Biochemist: The target is a DUF427 domain-containing protein: MKASWNGVVVAESDDTVLVEGNHYFPESALKREYFTFSNHKTMCPWKGQATYLSLLINGELNADAAWTYVDPKPEAEQIRGRVAFWKGVKVTE

The starting antibody Fv is: VH: QVQLVQSGAEVKKPGASVKVSCKAFGYTFTDYDIHWVRQAPGQGLEWVGWIYPGNGDTNYAQKFQGRVTMTRDTSISTAYMELSRLRSDDTAVYYCARTKEGFATLAIWGQGTMVTVSS VL: DIQMTQSPSSVSASVGDRVTIACRASESVYNNLNWYQQRPGKAPQLLIYAAILLESGVPSRFSGSGSGTDFTLTINSLQPEDFATYYCQQSDWYTSTFGGGTKLEIK

Co-folded model of the target and the binder:
């Protein structure tokens, strides 16, 4: 699986977990130079609190383009620390 | 205009508590974390913790666990930091600061509140 | 806890000089490294965020570089108003840590 934005691959892994139509990449698969932490947070009733990352590529910002569950609820243990994408990030193959 | 306006200077005795306020203007108060940072005279910046006004979640630096309480009143767009069991080494300027959209960076700072703890 | 080490603790330089200030994190902070300027008696002001991005209104003589654990703030062509203390800071979702600061004195 590859996650791409603005023509750049930002994560690539054969070890993704599919939950609710979202591919969750291992943290080690991220090209970390393209990511920064965000203060944005959301709550999922069964997964827990999501925290967000922004993409910054060649001066172009995609704020809150990725999320992760650093301390998920028990039902979501399989995605602990994994990263999923939205907001125009293309996930292919 | 986005700004943070803090309460005035405080003088306290050891063992007392202090509650500093931080009123937000010009933005949606519940959308951004408010951090508290202190600076003792002649010293560097020290992070105290944050509050997310949207739901009241907090996190404190380990040094302040059990002594600091951060709260907010969303009806008046105001965050608070209360520090208890004050010691002379709590003497500092206390700043509130708001994060930048899409980052955990402190973009907007209050003017600071001097808290003096002396016997 | 992530520890942030700044060096040098102070530097003296002349107007027009290039000054470089270093910041090292005890573990990777990715690009989540910010730089602040604090003039005497004033609140800190954001200069650089995400290691390399210049905050609006900050002069272009300021630049940031680095990623992971090693970061640098560079001031090209030092001006009299650059007399200040500079702090690096990391933030993740839960915690934040400041470096010890670098006092810049203009000769």
């Amino acid at each position: 699986m590859k996650a791409s934005w603005n023509g750049v691959v930002v994560a690539e892994s054969d070890d993704t977990v599919l939950v609710e139509g979202n591919h969750y990449f291992p943290e080690s698969a991220l090209k970390r130079e393209y990511f920064t932490f965000s203060n944005h947070k959301t709550m999922c009733p069964w997964k827990g609190q999501a925290t967000y990352l922004s993409l910054l590529i060649n001066g172009e910002l995609n704020a809150d383009a990725a999320w992760t569950y650093v301390d998920p609820k028990p039902e979501a243990e399989q995605i602990r620390g994994r990263v999923a994408f939205w907001k125009g990030v293309k996930v292919t193959e | 205009q986005v700004q943070l306006v803090q309460s005035g200077a405080e003088v306290k005795k050891p063992g007392a508590s202090v509650k500093v306020s931080c009123k937000a203007f010009g933005y949606t108060f519940t959308d951004y974390d408010i951090h508290w940072v202190r600076q003792a005279p002649g010293q560097g910046l020290e992070w105290v913790g944050w509050i997310y006004p949207g739901n009241g979640d907090t996190n404190y630096a380990q040094k302040f666990q059990g002594r600091v309480t951060m709260t907010r009143d969303t009806s008046i767009s105001t965050a608070y930091m209360e520090l208890s069991r004050l010691r002379s080494d709590d003497t500092a300027v206390y700043y509130c600061a708001r994060t930048k959209e899409g980052f955990a960076t402190l973009a907007i700072w209050g003017q600071g509140t001097m808290v003096t703890v002396s016997s | 806890d992530i520890q942030m080490t700044q060096s040098p603790s102070s530097v003296s330089a002349s107007v027009g000089d290039r000054v470089t200030i270093a910041c090292r994190a005890s573990e990777s902070v990715y690009n989540n490294l910010n730089w602040y300027q604090q003039r005497p008696g004033k609140a800190p002001q954001l200069l650089i965020y995400a290691a390399i991005l210049l905050e609006s209104g900050v002069p272009s003589r300021f630049s940031g570089s680095g990623s992971g654990t090693d970061f640098t703030l560079t001031i090209n062509s030092l001006q009299p108003e650059d007399f200040a203390t500079y702090y690096c800071q990391q933030s993740d979702w839960y915690t934040s840590t400041f470096g010890g600061g670098t006092k810049l004195e203009i000769k």

Structural biologist: All structures, and all gains or losses in binding, are computed rather than measured.

Biochemist: Numbering each chain sequentially, with target residues unprefixed, L:N31 hydrogen-bonds to the E33 backbone and L:S91 grazes F37. How would L:N31D + L:S91K change engagement?

Structural biologist: It greatly weakens predicted engagement, leaving no reliable pose. Aspartate may repel E33, or lysine may crowd the interface.

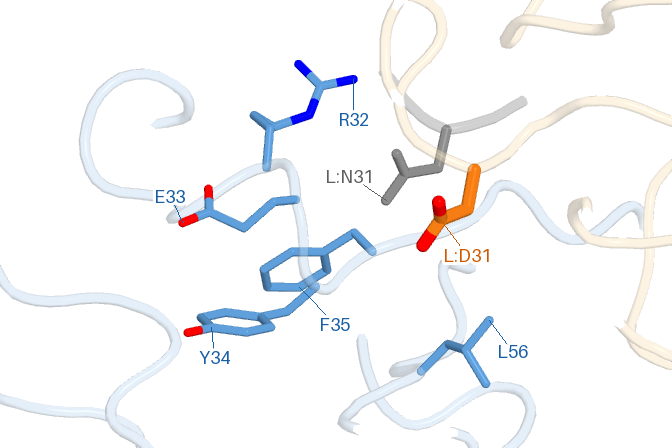
L:N31D near target E33 and F35, with the old side chain gray, the new orange and target residues blue. Each close-up shows one of several predicted models, with close polar atoms joined by dashes; the description keeps to bonds found in a majority of the models.

Biochemist: H:T99 rests against N39, and H:F103 against T36 and L61. Does H:T99L + H:F103L outperform the running best?

Structural biologist: No, they perform about alike in the model, so the starting design stays. Both leucines keep those contacts, suggesting H:103 needs no aromatic ring.

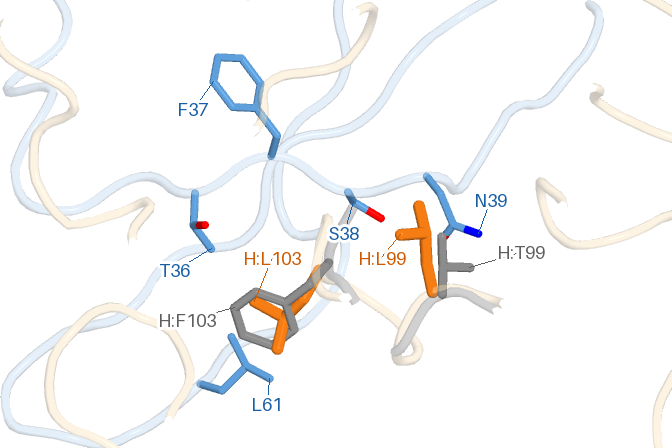
H:T99L + H:F103L near target T36, N39 and L61.

Biochemist: L:N31 bonds to the E33 backbone, and L:L53 touches target L56. Is L:N31D + L:L53S neutral?

Structural biologist: No, it's predicted to be very detrimental, with no dependable pose. Two failures sharing L:N31D cast suspicion on it, although serine could also cost hydrophobic packing.

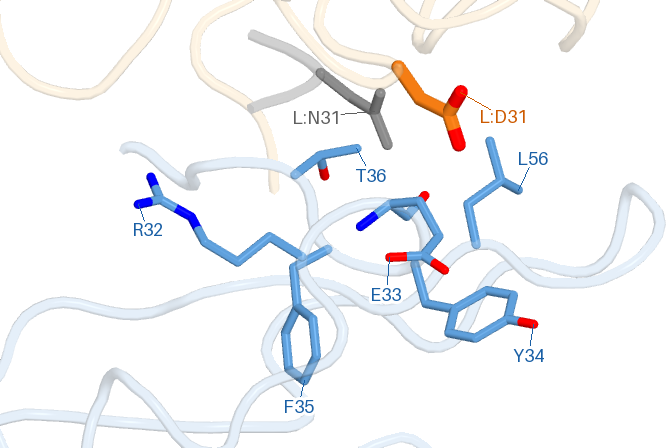
L:N31D near target E33, F35 and L56.

Biochemist: L:V29 makes no consistent contact, while L:N32 packs against and hydrogen-bonds to T36 and F37. Does L:V29I + L:N32D tighten or loosen the complex?

Structural biologist: Neither; modelled binding is essentially unchanged, and the mutant is set aside. Isoleucine adds no lasting contact, and aspartate preserves both hydrogen bonds, which probably explains the tie.

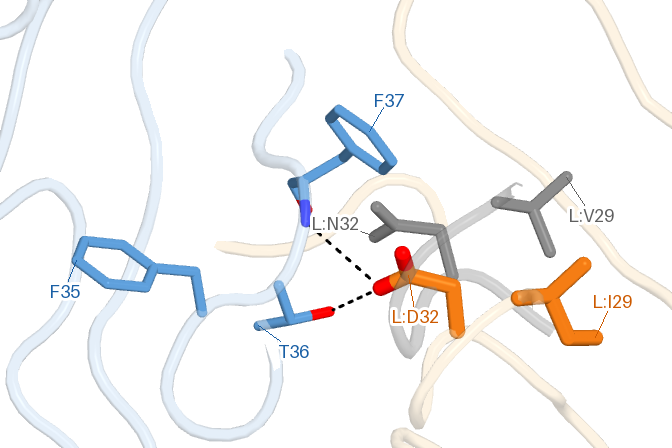
L:V29I + L:N32D near target T36 and F37.

Biochemist: H:T99 touches N39, and L:N32 holds T36 and F37. Can H:T99E + L:N32D be regarded as beneficial?

Structural biologist: Yes, it is predicted to help and becomes the running best. L:D32 keeps its predecessor's contacts. H:E99 hydrogen-bonds to N39, as do the backbones of H:K100, H:G102 and H:F103, while this loop, CDR-H3, gives up bonds to S54 and F37 and packing against T36. Glutamate may organize the loop around the N39 amide, though it isn't tested alone.

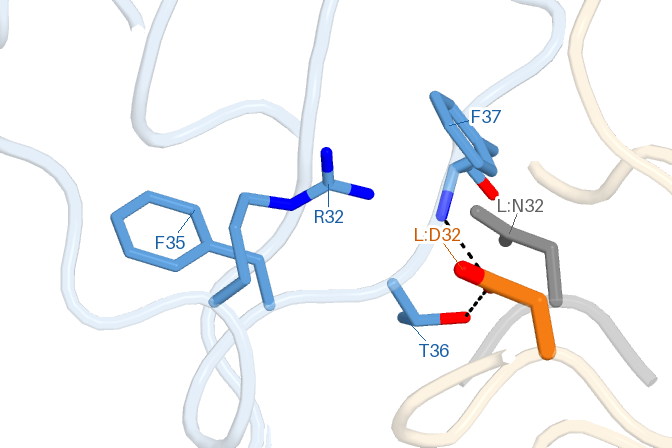
L:N32D near target R32, T36 and F37.

Biochemist: H:Y52 now lies against K41, and L:N31 bonds to the E33 and F35 backbones. How would H:Y52R + L:N31H change engagement?

Structural biologist: Predicted engagement stays about level, so neither is kept. Histidine retains the E33 bond and trades F35 for packing against target L56. Arginine still touches K41 but brings like charges together, and the salt bridge between H:D33 and K41 disappears. Gains and losses may cancel.

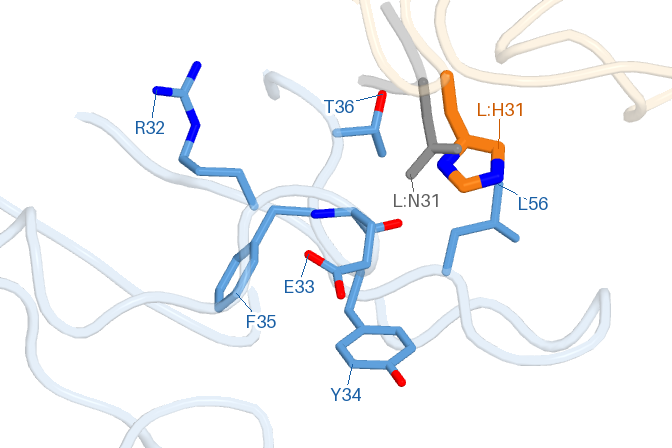
L:N31H near target E33, F35 and L56.

Biochemist: H:E99 bonds to N39. L:W93 nestles among target F37, T51, Y52, L53, T68 and V70, bonding to the S38 and Y52 backbones. Does H:E99N + L:W93S outperform the running best?

Structural biologist: No, it underperforms in the model. Serine merely brushes F37. Asparagine still bonds to N39, but two loop backbone bonds to it vanish. Losing the broad indole surface and losing those bonds plausibly both matter.

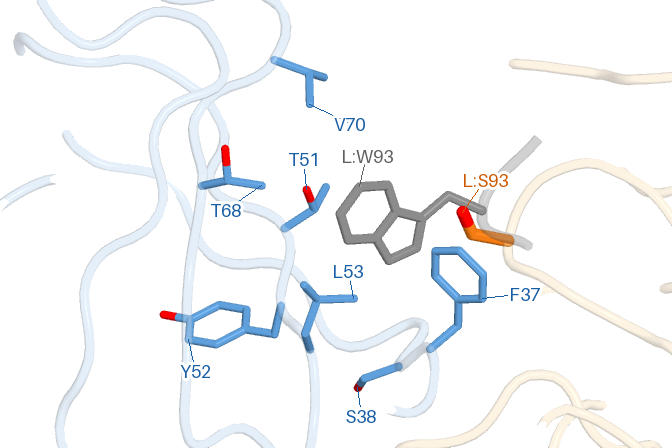
L:W93S near target F37, Y52, L53 and V70.

Biochemist: L:S91 scarcely reaches F37. Is L:S91N a neutral substitution?

Structural biologist: No, it's predicted to be beneficial and joins the running best. Asparagine also just grazes F37, and L:W93 loses its packing against Y52, so the contacts don't explain the gain.

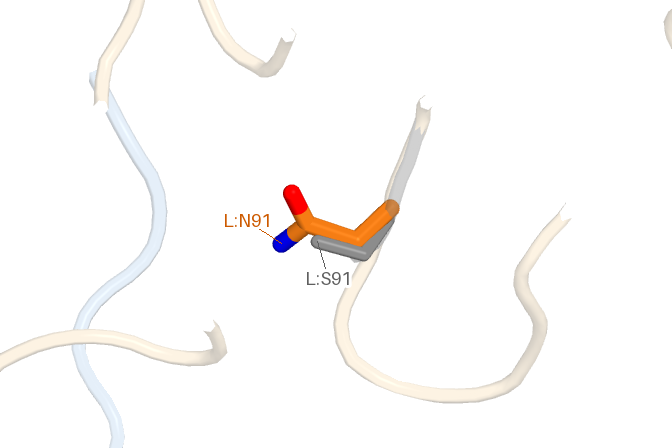
L:S91N, with no target residue close enough to draw.

Biochemist: L:I52 leans on target L56. Does L:I52K tighten or loosen the complex?

Structural biologist: It loosens the modelled complex greatly. Lysine finds no stable contact, L:D92 leaves F37 and L:W93 loses its S38 bond, although H:A104 gains packing against F37. A charged side chain probably makes a poor partner for leucine.

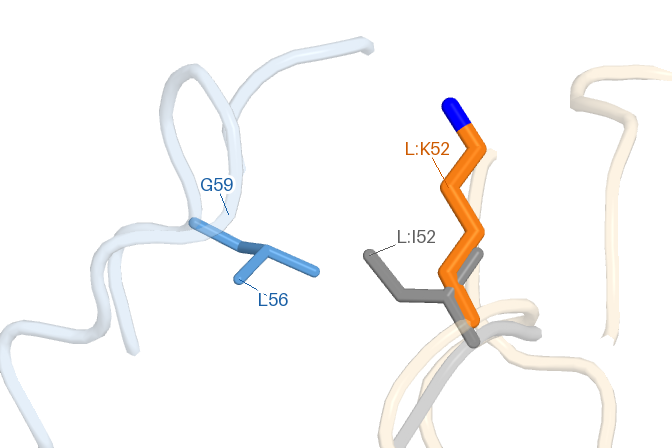
L:I52K near target L56 and G59.

Biochemist: H:E99 bonds to N39, and the H:G102 backbone to S38 and N39. Can H:E99S + H:G102L be considered beneficial?

Structural biologist: No, it is predicted to be severely detrimental, and no trustworthy pose emerges. The loop may need glycine's compactness and flexibility, glutamate's reach, or both.

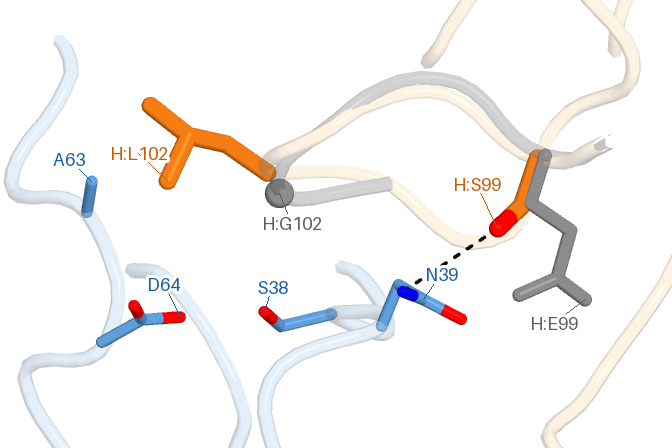
H:E99S + H:G102L near target S38 and N39.

Biochemist: L:Y30 lies against R32, while L:D32 forms a salt bridge with R32 and bonds to T36 and F37. How would L:Y30V + L:D32E change engagement?

Structural biologist: It sharply weakens computed engagement. Valine touches R32 and E33, and glutamate keeps the hydrogen bonds but not the salt bridge. Arginine pairs well with aromatic rings and carboxylates, so either loss could be responsible.

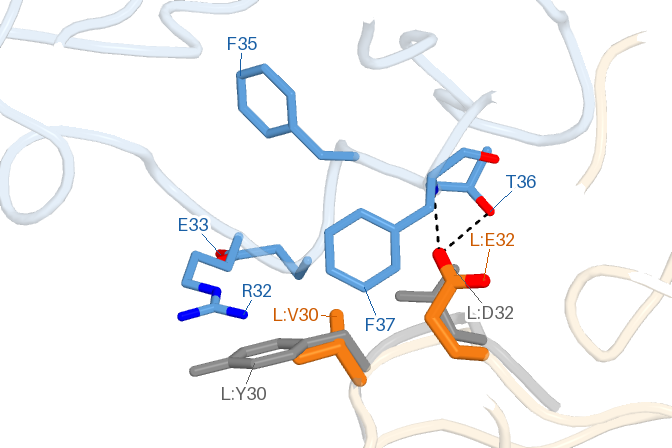
L:Y30V + L:D32E near target R32, E33, T36 and F37.

Biochemist: Returning to L:I52, which contacts target L56, does L:I52M outperform the running best?

Structural biologist: No, it is predicted to underperform. Methionine still reaches L56, and H:F103 regains T36, so the contacts offer no clear cause. Isoleucine's stiffer, branched shape may fit better.

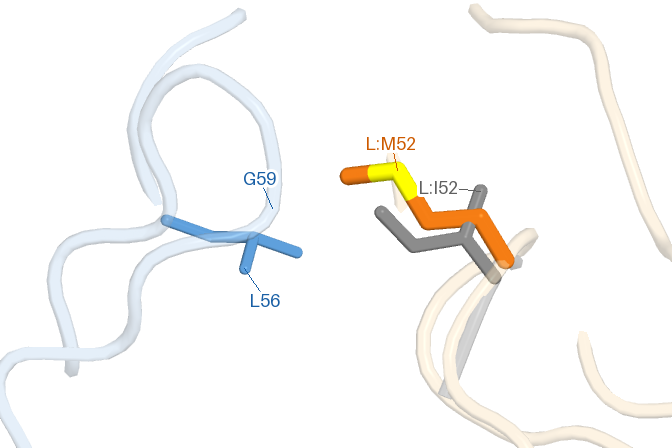
L:I52M near target L56 and G59.

Biochemist: With H:E99 bonding to N39 and L:Y30 against R32, is H:E99T + L:Y30Q neutral?

Structural biologist: No, it's strongly detrimental in the model. Both positions keep their partners, but three CDR-H3 backbone bonds to N39 disappear as the heavy chain picks up Q49, S54 and T36. Threonine may be too short to organize the loop, and losing the tyrosine ring may add to the cost.

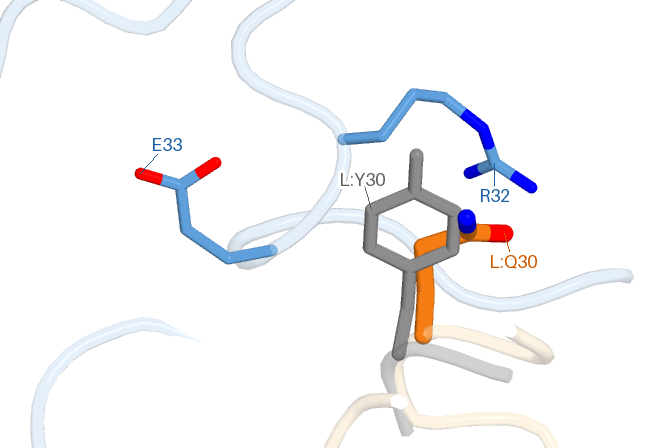
L:Y30Q near target R32 and E33.

Biochemist: H:A104 only skims F37 and N39, and H:A107 has no persistent contact. Does H:A104V + H:A107L tighten or loosen the complex?

Structural biologist: It tightens the modelled complex and becomes the running best. Valine packs against F37 and N39, and L:W93 recovers its packing with Y52. Valine plausibly fills a gap, but leucine, still without lasting target contact, could help indirectly.

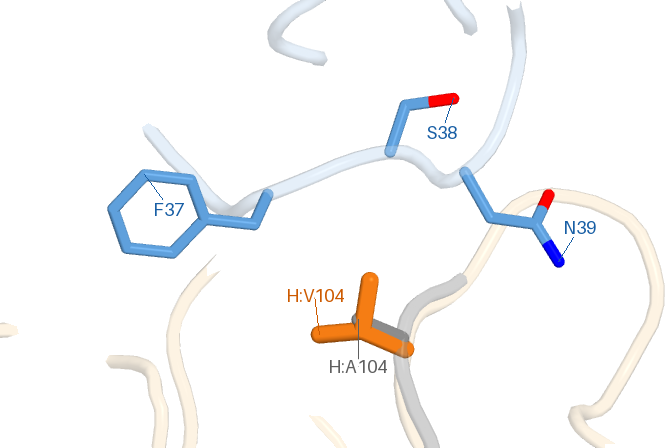
H:A104V near target F37, S38 and N39.

Biochemist: H:E99 bonds to N39, and L:N31 to the E33 and F35 backbones. Can H:E99T + L:N31H be regarded as beneficial?

Structural biologist: No, it is detrimental to predicted binding. Histidine bonds to E33 and touches target L56 but loses F35, while L:I52 leaves L56. Threonine bonds to N39, yet two loop backbone bonds to it go, and the Q49, S54 and T36 contacts return. That echoes the other H:E99T mutant, though neither isolates the substitution.

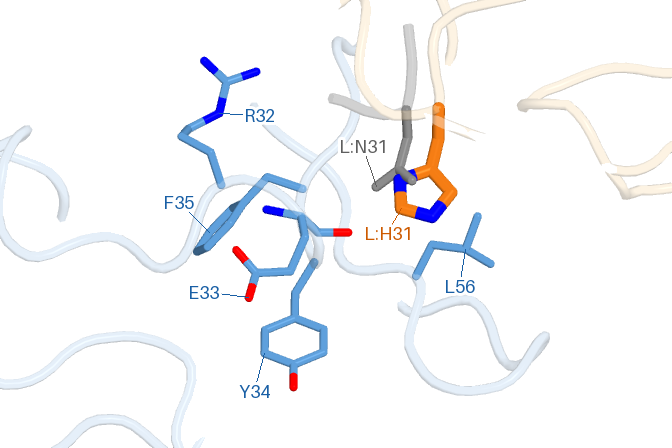
L:N31H near target E33, F35 and L56.

Biochemist: Which design is best overall?

Structural biologist: The one carrying H:T99E + H:A104V + H:A107L + L:N32D + L:S91N, with a confidently modelled interface and far better predicted binding than the start: VH: QVQLVQSGAEVKKPGASVKVSCKAFGYTFTDYDIHWVRQAPGQGLEWVGWIYPGNGDTNYAQKFQGRVTMTRDTSISTAYMELSRLRSDDTAVYYCAREKEGFVTLLIWGQGTMVTVSS VL: DIQMTQSPSSVSASVGDRVTIACRASESVYNDLNWYQQRPGKAPQLLIYAAILLESGVPSRFSGSGSGTDFTLTINSLQPEDFATYYCQQNDWYTSTFGGGTKLEIK

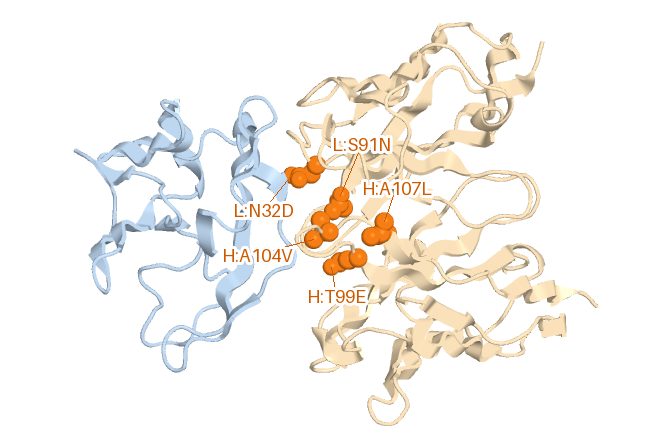
The final complex, with the target pale blue, the binder pale orange and substituted side chains as orange spheres.

Biochemist: What does this target want from a binder?

Structural biologist: The predictions favor a large aromatic at L:93 covering the patch around F37, and a CDR-H3 that surrounds N39 with hydrogen bonds, with glutamate at H:99, glycine at H:102 and valine packing at H:104. They favor tyrosine at L:30 and aspartate at L:32 beside R32, a neutral hydrogen-bond donor at L:31, and asparagine at L:91. Branched hydrophobic residues at L:52 and L:53 meet target L56, while acidic H:D33 and aromatic H:Y52 meet K41.

They argue most directly against lysine or methionine at L:52. On the weaker evidence of paired substitutions, they also discourage aspartate at L:31, shorter side chains at H:99, bulk at H:102, and removing the rings at L:30 and L:93.